Biochemist: The target is single-stranded DNA-binding protein: MINNVVLVGRLTRDPELRYTPSNVAVATFSLAVNRNFKNQAGDREADFISCIMWRQQAENFANWLKKGALVGITGRIQTRSYDNQQGQRVYVTEVVAESFQTLEKKDNSANQSSMENQMPPSFGASDPMDIPDDDLPF

The starting minibinder is: SNYMTPRELAEIFVIFYQFMVRENPAVSKEDIQKMFEDELAREAVRYGLSPEETIAIFEELIAAQ

Predicted complex (target, then binder):
């Protein structure tokens, strides 16, 4: 079935970049997505969406983006619920991010220590440097 | 490389599980783990992997923490 989501929002903190024992890059981050309406105090509330991304895009994401960055995410959404021991329904929402796009002007690029001169390679579904020598059917 | 092994996917999901445990302190680790086993099974199928093998590796990795 179709499960595809597009989110636009701001990073609530710097992305966390980790590597698995098998040396796969994994980025975790939280995205603040504003709602279309205001509460009784006149403020717009935000939804906070937990996101994960892996492989080369995760390195690019974590190297280029920091707290407050405006970013577009495409991916798959998962909302789960369970009843806790107090009988309350609890909801867990997460996104597996498949791609991202920065949505801000490059006003602060001169101040970013780790992101200068790093652009992703052209993206399809793969990075050519990751292609194994073994192309045989499995 | 677009290849994915059951161990690689399970290792990614350990990181994802740990992150979601931190983000959801009101949810028991056991309930998060069960939710993640269901999600891991679906992701394994997307990569053409055995869900059973991949979940077994994930459970092994969680138990070793």
């Amino acid at each position: 079935m179709i499960n595809n989501v597009v989110l636009v929002g701001r990073l609530t903190r710097d992305p966390e970049l980790r590597y698995t024992p098998s040396n796969v890059a994994v980025a975790t981050f939280s995205l603040a997505v504003n709602r279309n309406f205001k509460n009784q105090a006149g403020d717009r509330e935000a939804d906070f969406i937990s996101c994960i991304m892996w492989r080369q895009q995760a390195e690019n994401f974590a190297n280029w983006l920091k707290k407050g960055a405006l970013v577009g995410i495409t991916g798959r959404i998962q909302t789960r619920s369970y009843d806790n021991q107090q009988g309350q329904r609890v909801y867990v929402t997460e996104v597996v991010a498949e791609s991202f796009q920065t949505l801000e002007k490059k006003d602060n690029s001169a101040n970013q220590s780790s992101m200068e001169n790093q652009m992703p390679p052209s993206f399809g579904a793969s990075d050519p440097m990751d292609i194994p020598d073994d192309d045989l059917p499995f | 490389s677009n290849y994915m092994t059951p161990r690689e996917l399970a290792e990614i999901f350990v990181i994802f599980y740990q992150f979601m445990v931190r983000e959801n302190p009101a949810v028991s680790k056991e309930d998060i783990q069960k939710m993640f086993e269901d999600e891991l099974a679906r992701e394994a199928v997307r990569y053409g992997l055995s869900p059973e093998e991949t979940i077994a590796i994930f459970e092994e990795l969680i138990a070793a923490q």

Structural biologist: However plausible they seem, the structures and binding effects here are computed, not measured.

Biochemist: What does the swap E23W do?

Structural biologist: Binder Glu23, in helix 1, forms a salt bridge with target Arg13. This variant scores far below the starting design, which remains the incumbent. No reliable binding pose emerges, probably because a bulky, neutral tryptophan cannot replace the charge pair.

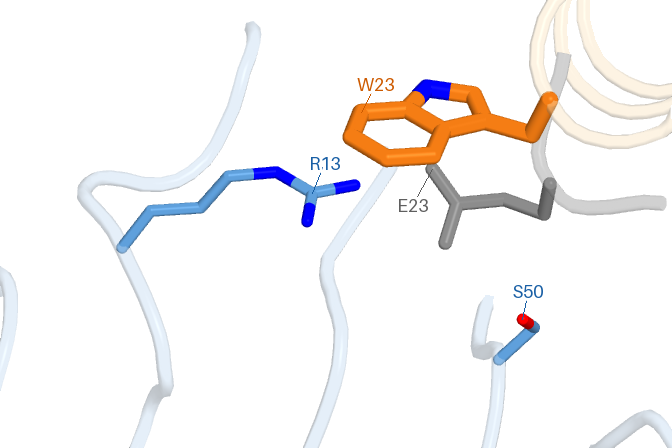
E23W laid onto the earlier design's pose near target Arg13 and Ser50, with the old side chain gray, the new one orange and target residues blue. Dashes in these pictures mark polar contacts in a single prediction; the text goes by what most predictions agree on, which may be fewer bonds.

Biochemist: And I12A, in the same helix?

Structural biologist: Binder Ile12 rests against target Val24, Val26 and Trp54. The predicted effect is negative. The variant's placement is uncertain, but alanine is probably too small to cover this hydrophobic patch.

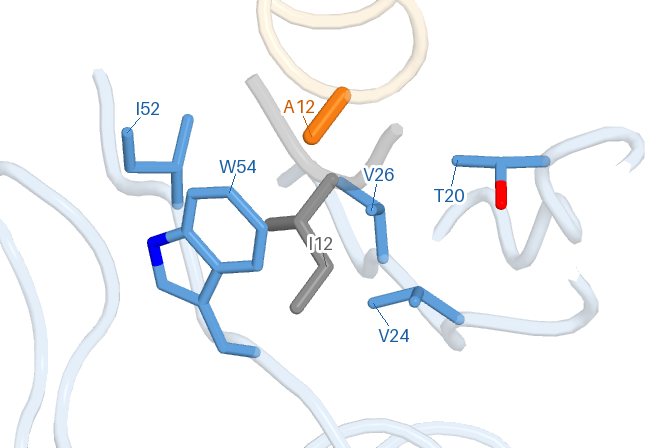
I12A beside target Val24, Val26 and Trp54.

Biochemist: What about reversing a charge with E39R?

Structural biologist: Binder Glu39, in helix 2, touches target Gln78 and lies near the like-charged target Glu94. The swap is predicted to be very helpful, and this variant becomes the incumbent. Arg39 forms a salt bridge with target Glu94, hydrogen-bonds to the backbone of target Arg76, and contacts target Gln78 and Val96. Elsewhere, binder Phe13 now reaches target Trp54. Turning repulsion into attraction likely outweighs the nearby positive charge of Arg76.

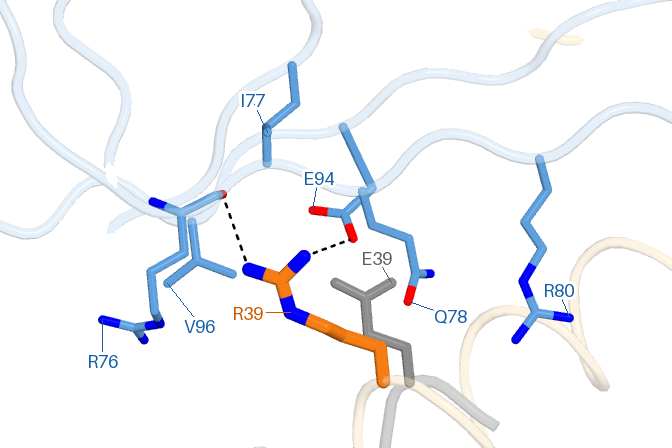
E39R among target Arg76, Gln78, Glu94 and Val96.

Biochemist: With Arg39 in place, how does F16I fare?

Structural biologist: Binder Phe16, in helix 1, lies against target Ile52, Glu94 and Val96. The variant scores far below the incumbent. It has no dependable pose; isoleucine is hydrophobic too, so the ring's reach and shape may be what matter.

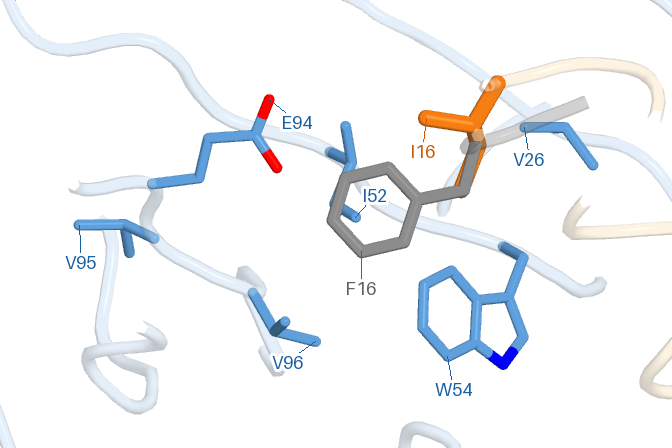
F16I near target Ile52, Glu94 and Val96.

Biochemist: What happens with Q18E?

Structural biologist: Binder Gln18, in helix 1, hydrogen-bonds to target Arg18. The predicted effect is positive, so the swap joins the incumbent. Binder Glu18 makes a salt bridge with that arginine, presumably adding charge attraction with little change in shape.

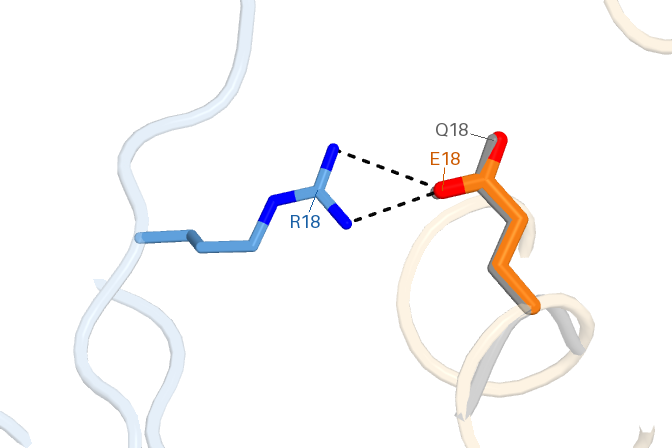
Binder swap Q18E beside target Arg18.

Biochemist: Suppose position 39 changes again, with R39I?

Structural biologist: Binder Arg39 engages the target through Glu94, Gln78, Val96 and the Arg76 backbone. Replacing it is predicted to be very harmful. Isoleucine touches target Gln78 and Glu94, but the salt bridge and hydrogen bond disappear, and binder Phe16 loses target Val96. This site seems to reward a long, positive side chain beyond the mere removal of an acid.

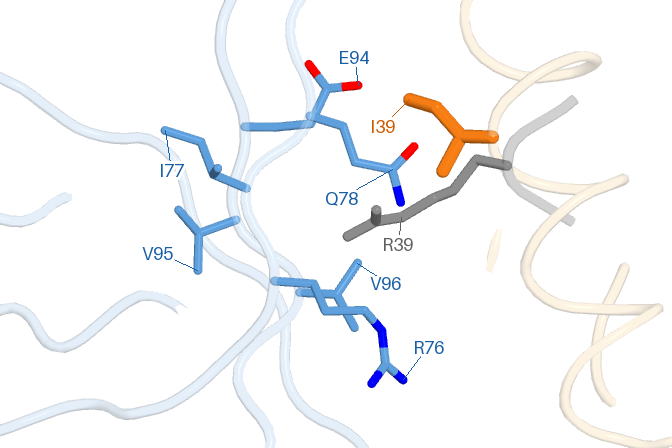
R39I among target Arg76, Gln78, Glu94 and Val96.

Biochemist: How about F19L?

Structural biologist: Binder Phe19, in helix 1, covers target Thr28, Phe29 and Ser50. The predicted effect is strongly negative. The complex cannot be modelled with confidence, though leucine plausibly lacks the broad, flat face that suits this surface.

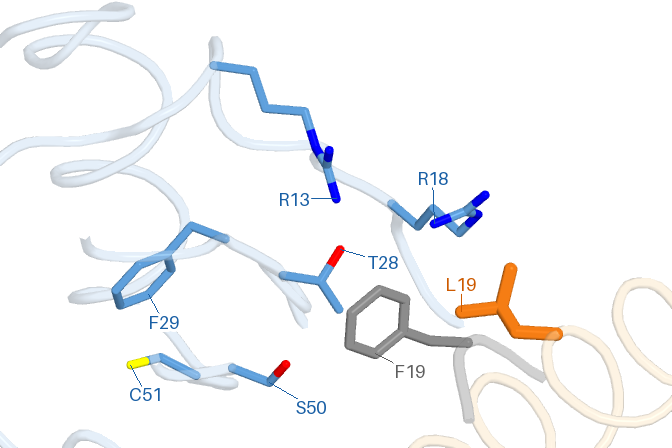
F19L near target Thr28, Phe29 and Ser50.

Biochemist: What does V27I change?

Structural biologist: Binder Val27, in the loop after helix 1, nestles against target Tyr82, Val90 and Val92. This variant scores below the incumbent. Isoleucine keeps the first two but loses Val92, while binder Met35 loses its packing against target Gln78 and Glu94. The extra carbon may disturb a close fit.

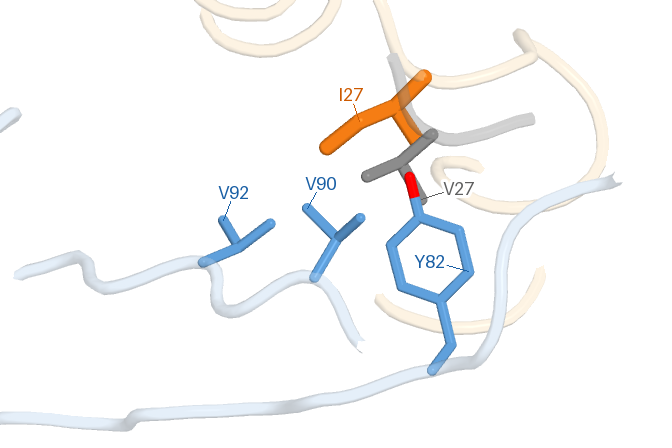
V27I beside target Tyr82, Val90 and Val92.

Biochemist: And an acid at position 16, F16E?

Structural biologist: The binder's Phe16 ring contacts target Ile52, Glu94 and Val96. The swap is predicted to be very harmful. No trustworthy pose results, but a carboxylate would likely sit poorly between hydrophobic side chains and another acid.

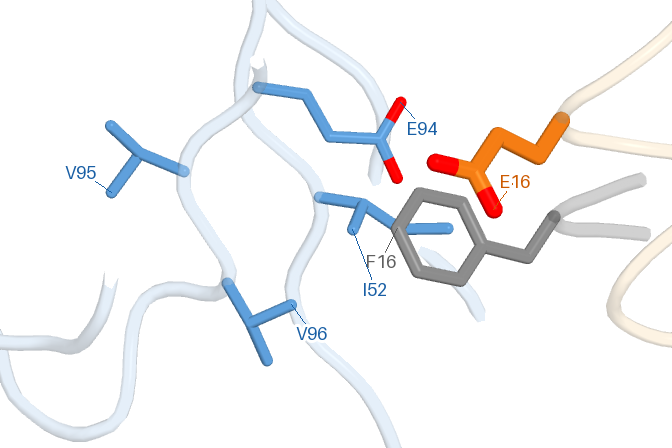
F16E near target Ile52, Glu94 and Val96.

Biochemist: What about proline there, F16P?

Structural biologist: This removes the same ring from the same three target residues, and the variant scores far below the incumbent. Its contacts are uncertain. Proline may distort helix 1, although losing the ring is the simplest explanation shared by all three replacements.

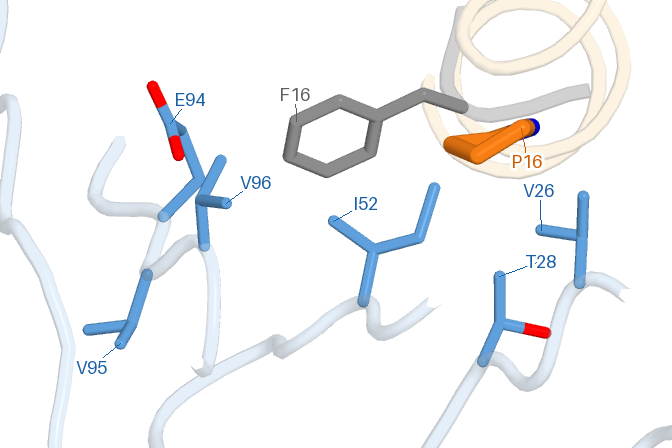
F16P laid onto the earlier design's pose near target Ile52, Glu94 and Val96.

Biochemist: How does A26I compare?

Structural biologist: Binder Ala26, in the loop, only grazes target Asn84. The predicted effect is negative. Ile26 makes a backbone hydrogen bond to target Tyr82, but binder Val27 loses target Val90. Perhaps the added bulk shifts the loop at its neighbor's expense.

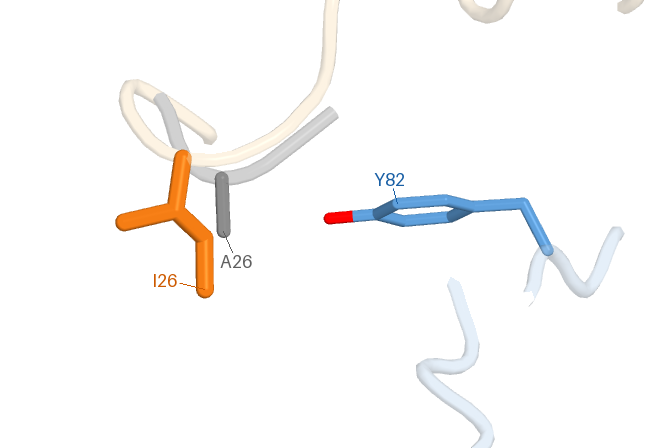
A26I beside target Tyr82.

Biochemist: What comes of E8K?

Structural biologist: Binder Glu8, early in helix 1, touches target Val24 and forms a salt bridge with target Arg55. Lysine is predicted to be very harmful. It contacts target Ser22 instead, and binder Tyr3 loses its backbone hydrogen bond to Arg55. Repulsion from that arginine probably loosens this end of the interface.

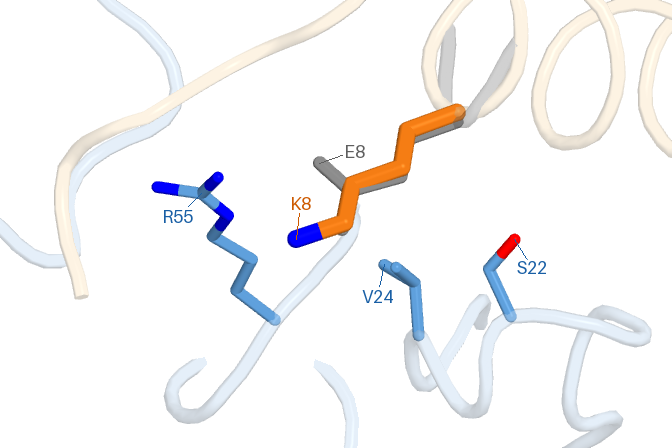
E8K near target Ser22, Val24 and Arg55.

Biochemist: And N24W?

Structural biologist: Binder Asn24, in the loop, leans on target Val92. The variant scores below the incumbent. Tryptophan spreads across target Val90, Tyr91 and Val92, while binder Val27 loses Val92. The large ring may displace packing that already suits this patch.

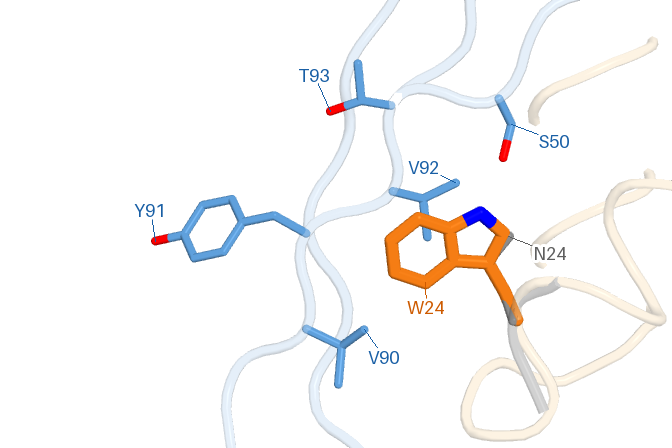
N24W beside target Val90, Tyr91 and Val92.

Biochemist: What is the effect of F36M?

Structural biologist: Binder Phe36, in helix 2, makes only glancing contact with target Glu94. The swap is predicted to be helpful and is carried forward. Methionine also just brushes Glu94; binder Met35 loses that residue, and binder Arg42 comes near the like-charged target Arg80. These contacts do not explain the gain.

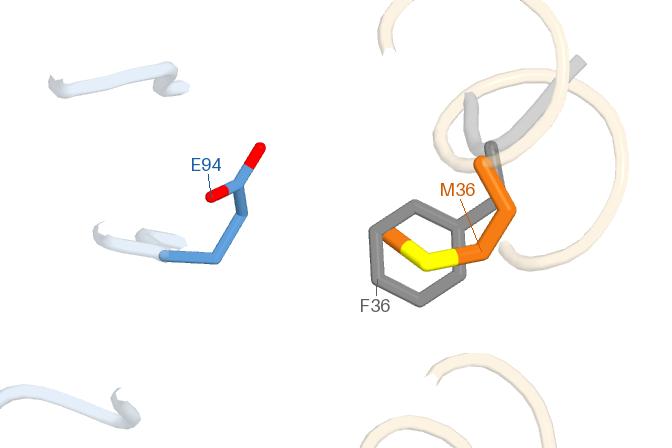
F36M near target Glu94.

Biochemist: How does R46Q do on that background?

Structural biologist: Binder Arg46, in helix 2, forms a salt bridge with target Glu98 but also lies against the positive target Arg76. The swap is predicted to be harmless, scoring about level, and the incumbent stays. Glutamine makes no lasting target contact, so the lost attraction and relieved repulsion may cancel.

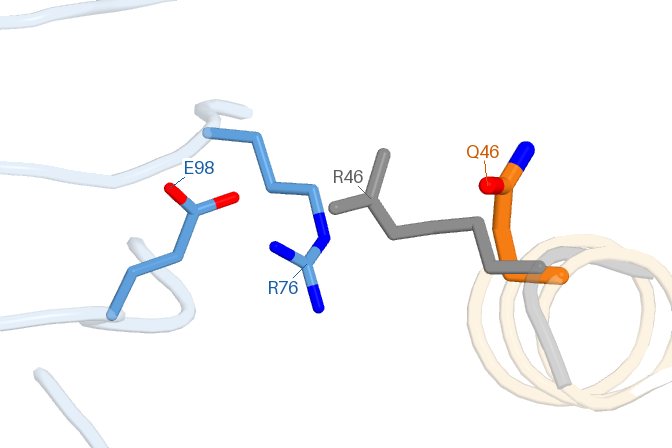
R46Q near target Arg76 and Glu98.

Biochemist: What about E59Q?

Structural biologist: Binder Glu59, in helix 3, has no consistent contact with the target. The predicted effect is neutral, leaving the incumbent unchanged. Glutamine makes none either, which probably explains the indifference.

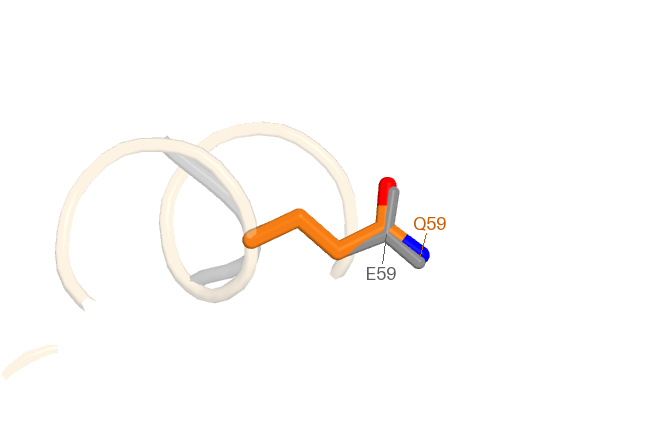
E59Q, with no target residue close enough to be drawn.

Biochemist: And E23D?

Structural biologist: Binder Glu23 still pairs with target Arg13. This variant scores far below the incumbent. Aspartate keeps the charge but holds no stable target contact. Other helix 1 contacts shift: binder Ile15 and Phe19 gain partners, while binder Glu8, Phe13 and Phe16 lose target Val24, Trp54 and Val96, respectively. Together with E23W, this suggests that the position needs both negative charge and glutamate's reach.

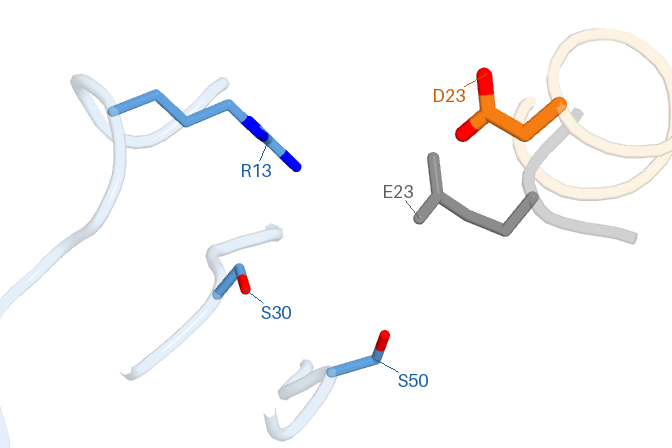
E23D near target Arg13, Ser30 and Ser50.

Biochemist: Which design comes out best overall?

Structural biologist: The one carrying E39R, Q18E and F36M, which scores far above the start and has a confidently predicted interface: SNYMTPRELAEIFVIFYEFMVRENPAVSKEDIQKMMEDRLAREAVRYGLSPEETIAIFEELIAAQ

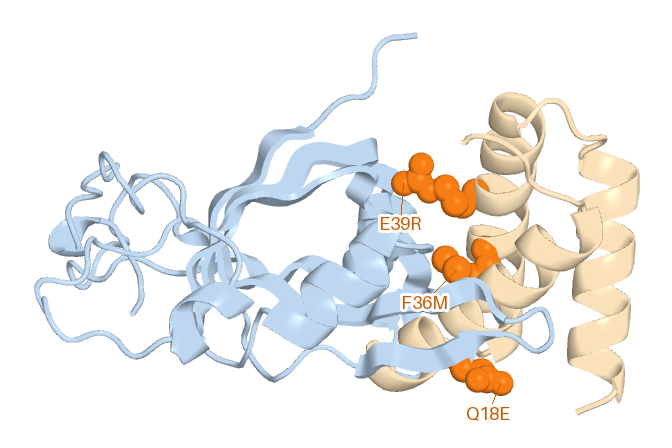
The whole final complex, target pale blue and binder pale orange, with the side chains from Q18E, F36M and E39R as orange spheres.

Biochemist: So what does this target want from a binder?

Structural biologist: The predictions favor a hydrophobic face on helix 1. Binder Ile12 supplies bulk against target Val24, Val26 and Trp54. Aromatic rings are preferred at binder position 16, over target Ile52 and Val96, and at 19, over target Thr28 and Phe29.

Around that face, they favor complementary charges with enough reach: binder Glu8, Glu18 and Glu23 opposite target Arg55, Arg18 and Arg13, respectively, and binder Arg39 opposite target Glu94. Methionine is preferred to phenylalanine at binder position 36 for unclear reasons, while positions 46 and 59 tolerate glutamine.

They disfavor shrinking the hydrophobic anchors, shortening binder Glu23, or putting a like charge at binder position 8 or 39. They also disfavor enlarging the binder's loop residues 24, 26 and 27, where the smaller side chains score above the larger ones, even when the larger ones make new contacts.